User: Here are an antibody Fv and its target, a DUF448 domain-containing protein from an Actinomycetes bacterium.

Target: MRTCIGCREREESPGLLRVALEGDRIVPDIHRRIPGRGAWIHVRAACEQAATRKRAWGRALRQQGSPDASAVQEFLSARV

Starting Fv: VH: EVQLQQSGTVLARPGASVKMSCEASGYTLTDDPFHWVKQRPGQGLEWIGAINPKKGKTSYIQKFKGKAKLTAVTSTTSVYMELSSLTNEDSAVYYCTLVDLKVRMRYWGQGTLVTVSA VL: EIVLTQSPVTLSVTPGDSVSLSCRASRDVYKYLHWFQQTSHESPRLLIKYASTRLSGIPSRFSGSGSGTDFTLSINSVETEDFGMYFCQQTSDKPTTFGGGTKLEIK

How does the antibody sit?

Expert: Every structure and outcome here is a model's prediction, plausible but untested by experiment. HC and LC mark the heavy and light chains, each numbered sequentially rather than by an antibody scheme.

The Fv lies along the target's last helix and tail, S70 to V80. HC V99, L101 and R104 cover that helix, while LC K49 and Y50 engage target E74. LC Y30 and Y32 reach the neighbouring helix around target A45. HC D31 hydrogen-bonds to target H31, and HC D32 forms a salt bridge with target R79.

User: What happens with HC D31S plus LC Y30K, Y32G and D93N?

Expert: Predicted affinity falls sharply, and the model cannot place the variant reliably. The substitutions remove both tyrosines covering target A45, the hydroxyl that bonds to target E48, and the aspartate meeting target H31. Losing so much aromatic surface is a plausible cause. The start remains the working design.

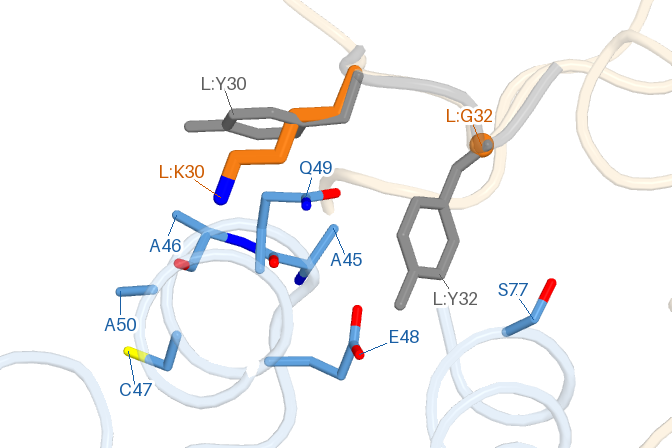
LC Y32G and Y30K overlaid on the starting pose near target A45, E48 and Q49, with old side chains gray, new ones orange and target residues blue. These views use one predicted model apiece and draw its polar contacts as dashes; some don't hold up in repeat predictions, and the text doesn't count them.

User: And HC T30E, P33S and R104E?

Expert: This is a better predicted binder and becomes the working design. HC E104 turns a like-charge encounter with target R25 into a salt bridge, though it sits near acidic target E74. HC S33 trades proline's packing on target R79 for a hydrogen bond to the target A78 backbone, while HC E30 makes no lasting contact. Elsewhere, HC R106 pairs with target E74 and HC D32 loses its salt bridge. No substitution can be credited alone.

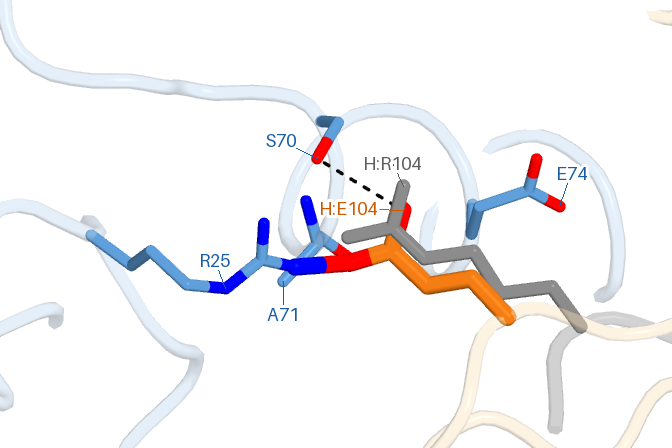
HC R104E beside target R25, S70, A71 and E74.

User: What about HC L29S, N52L and E104R with LC R54S?

Expert: The variant ranks better, so all four carry forward. HC L52 packs against target V80, which asparagine only grazed, and HC E30 and D31 gain contacts with target H31 and I30, respectively. Neither new serine engages the target. The restored arginine gives up the salt bridge to target R25 but still lies along the helix, suggesting that this charge pairing is dispensable.

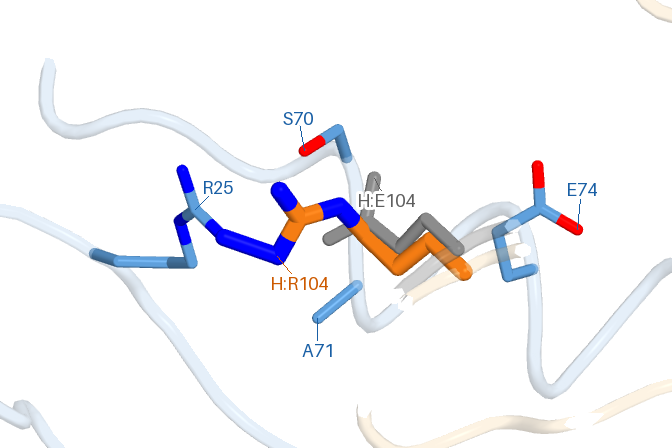
HC E104R beside target R25, S70, A71 and E74.

User: How do HC D31S and A50P fare with LC Y32I and Y50W?

Expert: They are predicted to diminish binding greatly, leaving no dependable pose. In the working design, LC Y32 hydrogen-bonds to target E48, and LC Y50 to target E74 and S77. Neither replacement has a hydroxyl. Proline might also distort the backbone where HC A50 meets target V80, and serine shortens the reach toward target H31.

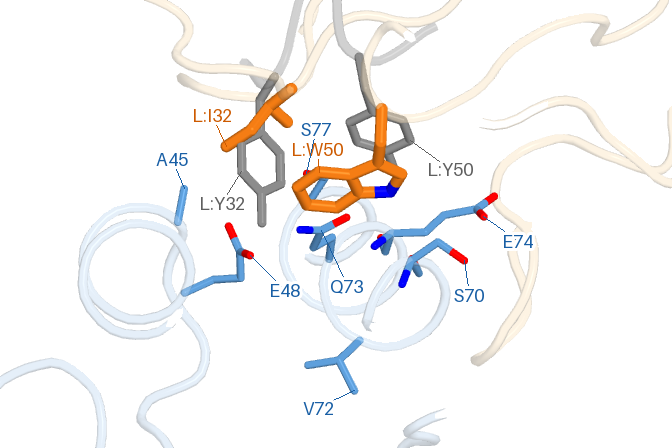
LC Y50W and Y32I among target A45, E48, Q73, E74 and S77.

User: Take HC S33T, L52T and K55N with LC Y50W.

Expert: That makes a poorer predicted binder. LC W50 still rests on target Q73 and E74 but loses the tyrosine's hydrogen bonds. HC T52 pulls back from target V80, and HC N55 loses a marginal contact with target H31. HC T33 keeps its bond to target A78 and adds packing on V80, apparently too little to compensate.

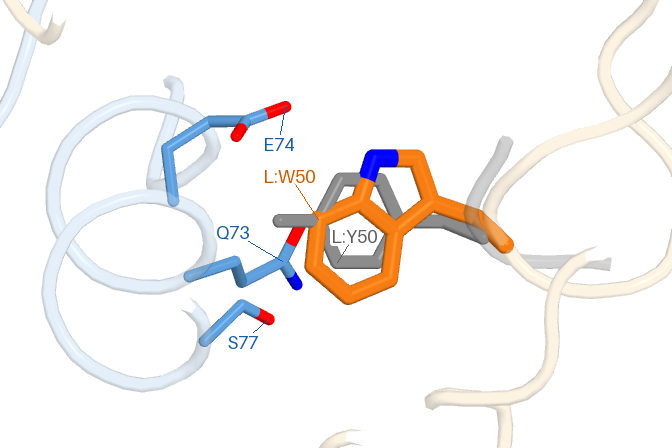
LC Y50W against target Q73, E74 and S77.

User: What comes of HC L52R and L101G with LC S92N?

Expert: The variant ranks far worse and has no trustworthy placement. Glycine removes the leucine lying on target E74 and F75, probably leaving a gap. Arginine brings bulk and charge where HC L52 met target V80. LC S92 binds target R79 through a backbone hydrogen bond, so its side chain's role is unclear.

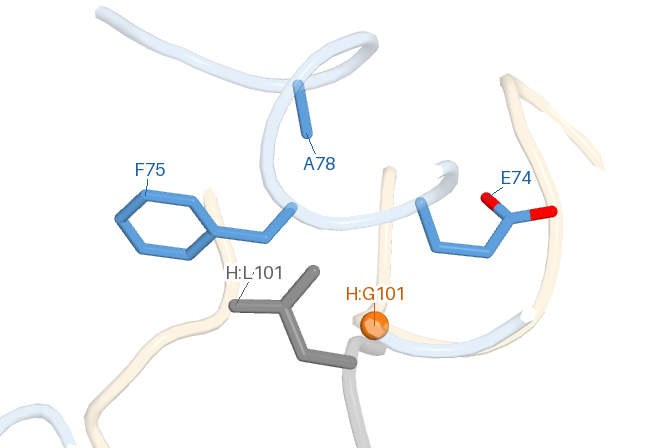
HC L101G overlaid on the earlier pose near target E74, F75 and A78.

User: Suppose the substitutions are HC E30M, H35V, K55S and S59W.

Expert: Predicted affinity drops steeply. None of the new side chains holds a steady contact. HC M30 loses glutamate's hydrogen bond to target H31, and HC V35 no longer reaches target A78. HC A50, L52 and K57 all leave target V80, perhaps because tryptophan crowds the space that serine shared with them.

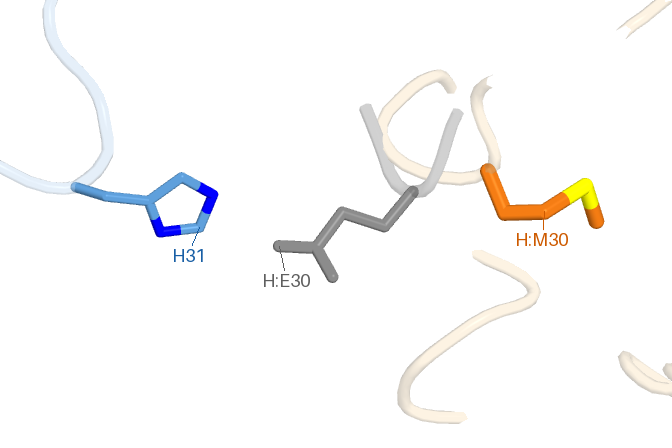
HC E30M near target H31.

User: And HC V99L and R104I with LC S92D?

Expert: This is a much poorer predicted binder, with no settled pose. Leucine may be too large where HC V99 meets target A78. Branched isoleucine may not follow target S70, A71 and E74 as the longer arginine and glutamate both do. The aspartate's part is uncertain.

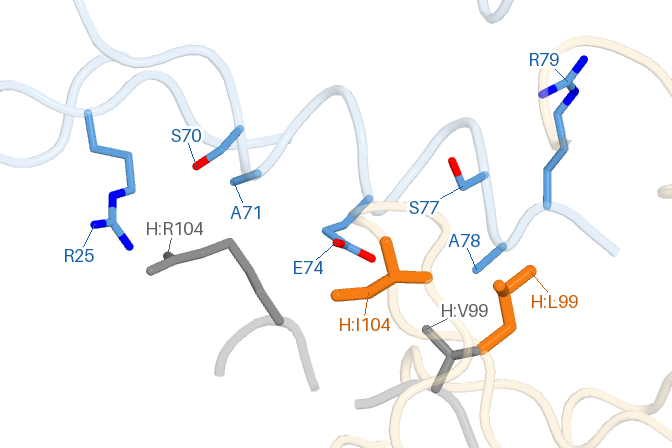
HC R104I and V99L overlaid on the earlier pose near target R25, A71, E74 and A78.

User: What do HC D31R and S59D do alongside LC S92V?

Expert: Together they are predicted to diminish binding severely. HC R31 still hydrogen-bonds to target H31 but stops packing there and on I30. HC D59 leaves target V80, and LC V92 loses the backbone bond to target R79. HC E30 and S33 also lose their hydrogen bonds, suggesting that the whole loop shifts.

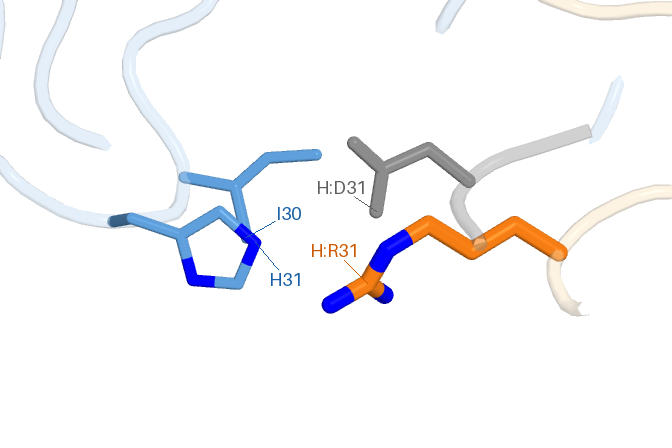
HC D31R beside target I30 and H31.

User: How about HC T58S with LC Y32I?

Expert: The pair ranks far worse, and the model finds no convincing pose. HC T58 only brushes target V80, whereas LC Y32 packs against target A45, Q73 and L76 and bonds to E48. Since threonine to serine is a mild change, the likelier cause is losing a ring that spans both helices.

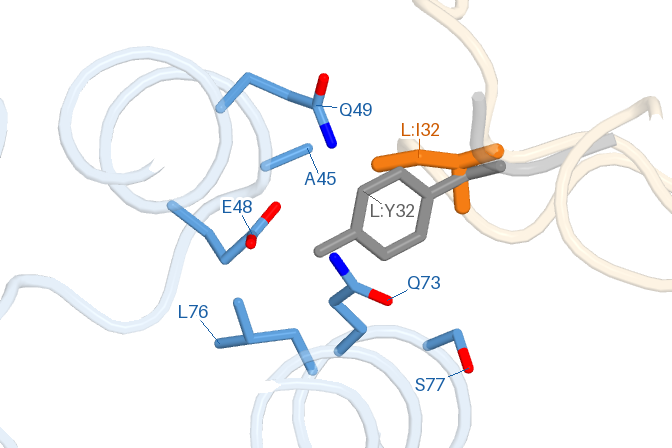
LC Y32I among target A45, E48, Q73 and L76.

User: What follows from HC S33N, K57R and S59E with LC Y30I?

Expert: Predicted affinity falls a long way, with the pose unresolved. The HC substitutions enlarge side chains that met target A78 and V80, so crowding is possible. Isoleucine also replaces the flat LC Y30 ring covering target A45, A46 and Q49. These effects cannot be separated.

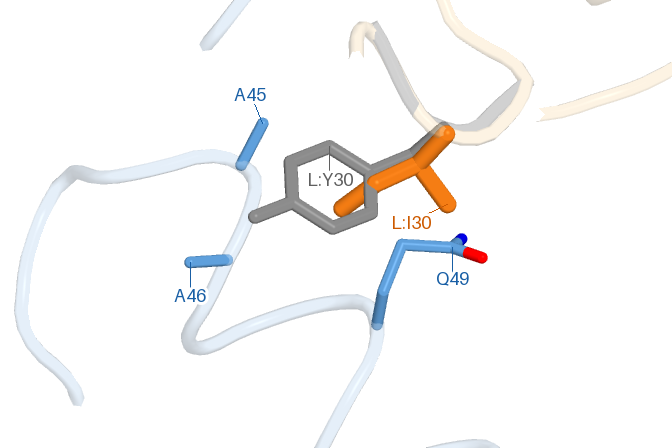
LC Y30I overlaid on the earlier pose near target A45, A46 and Q49.

User: And HC K54S with LC K31N?

Expert: They are predicted to boost binding, giving a new working design. Lysine at LC 31 scarcely reached target Q49, while asparagine hydrogen-bonds to both Q49 and Q73. Its amide suits these glutamines and probably explains the gain, since HC 54 makes no steady contact either way. The gain comes despite HC L52 leaving target V80 and LC Y50 losing its bond to the target E74 side chain.

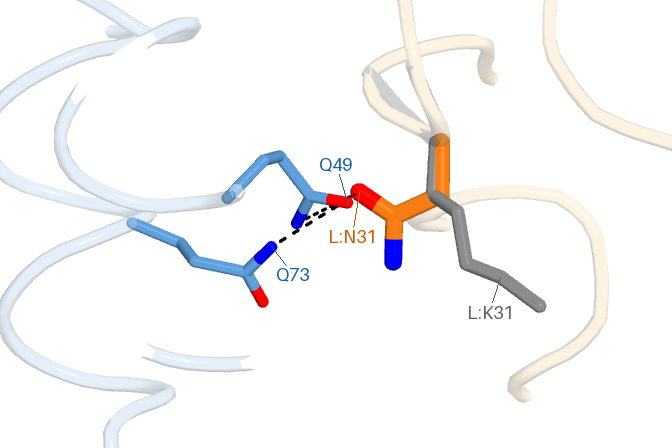
LC K31N between target Q49 and Q73.

User: What about HC I51V with LC Y50L?

Expert: Predicted affinity is essentially unchanged, and the working design stays. HC 51 remains peripheral. LC L50 gives up tyrosine's hydrogen bonds and packs on target S70 and Q73. Meanwhile HC R104 gains a salt bridge to target E74 and LC K49 packs against it, which may offset the losses.

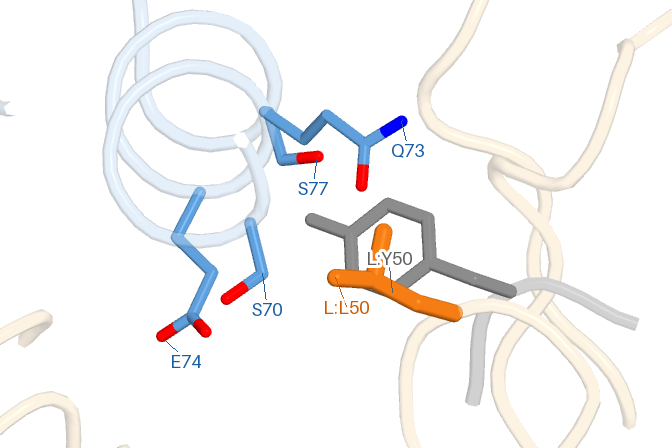
LC Y50L beside target S70, Q73, E74 and S77.

User: How does HC E30D do with LC N31D and Y50V?

Expert: It ranks worse. The shorter HC D30 loses target H31. LC D31 keeps asparagine's hydrogen bonds but puts a negative charge near target E48, and LC V50 touches only target Q73. Each could contribute.

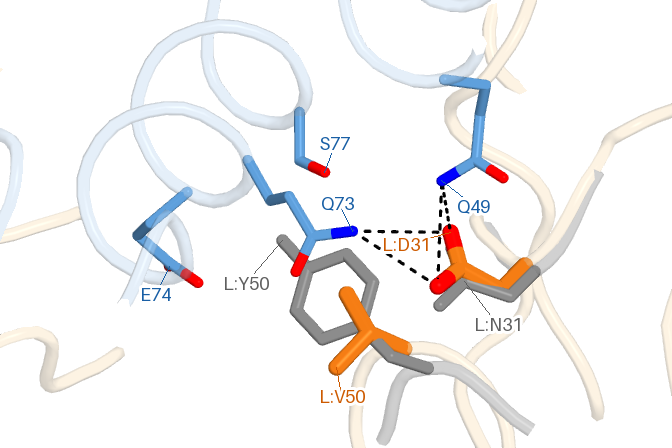
LC Y50V and N31D near target Q49, Q73, E74 and S77.

User: And LC Y32W, Y50V and T91G?

Expert: The result is a far poorer predicted binder that the model cannot position with confidence. Tryptophan is bulkier than LC Y32 and lacks its hydroxyl for target E48. Valine and glycine remove the side chains that hydrogen-bonded to target S77, plausibly loosening the hold on that helix.

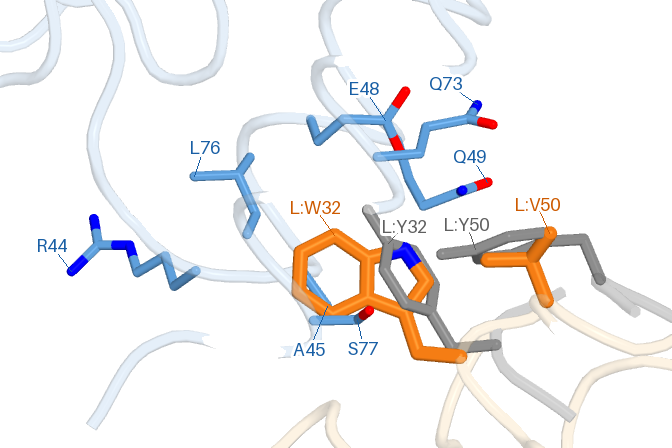
LC Y32W and Y50V among target A45, E48, Q73 and S77.

User: Which design comes out best overall?

Expert: The one carrying HC L29S, T30E, P33S, N52L and K54S with LC K31N and R54S. It ranks far better than the start, and its interface is confidently modelled.

Final Fv: VH: EVQLQQSGTVLARPGASVKMSCEASGYTSEDDSFHWVKQRPGQGLEWIGAILPSKGKTSYIQKFKGKAKLTAVTSTTSVYMELSSLTNEDSAVYYCTLVDLKVRMRYWGQGTLVTVSA VL: EIVLTQSPVTLSVTPGDSVSLSCRASRDVYNYLHWFQQTSHESPRLLIKYASTSLSGIPSRFSGSGSGTDFTLSINSVETEDFGMYFCQQTSDKPTTFGGGTKLEIK

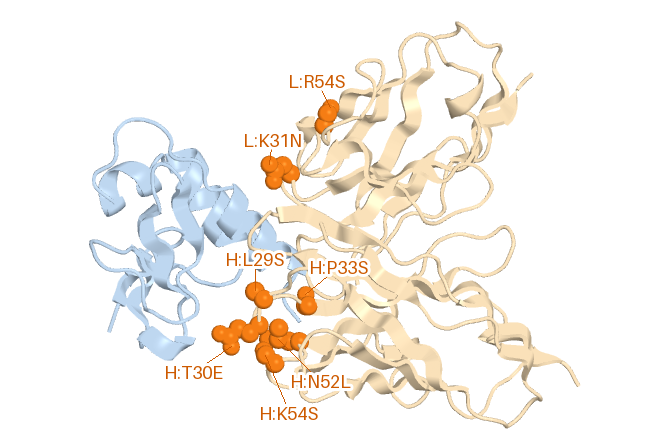
The final complex, with the target pale blue, the binder pale orange and side chains that differ from the start as orange spheres.

User: So what does this target want from a binder?

Expert: The predictions favor a grip across both helices. That means tyrosine at LC 32, reaching target E48, tyrosine at LC 30 over target A45, and a neutral amide at LC 31 between target Q49 and Q73. Every variant replacing either tyrosine fares badly, though always with other substitutions. LC 50 is more forgiving: tyrosine supplies hydrogen bonds, but leucine appears tolerable.

Along the last helix, they favor compact hydrophobic side chains at HC 99 and 101, a long one of either charge at HC 104, and a hydroxyl at LC 91 for target S77. LC K49 and HC R106 provide positive partners for target E74. Small residues at HC 33, 50 and 59 suit target A78 and V80, while HC E30 and D31 hold target H31.

The predictions argue against crowding the target's tail, cutting contact residues down to glycine, and placing an acid beside target E48.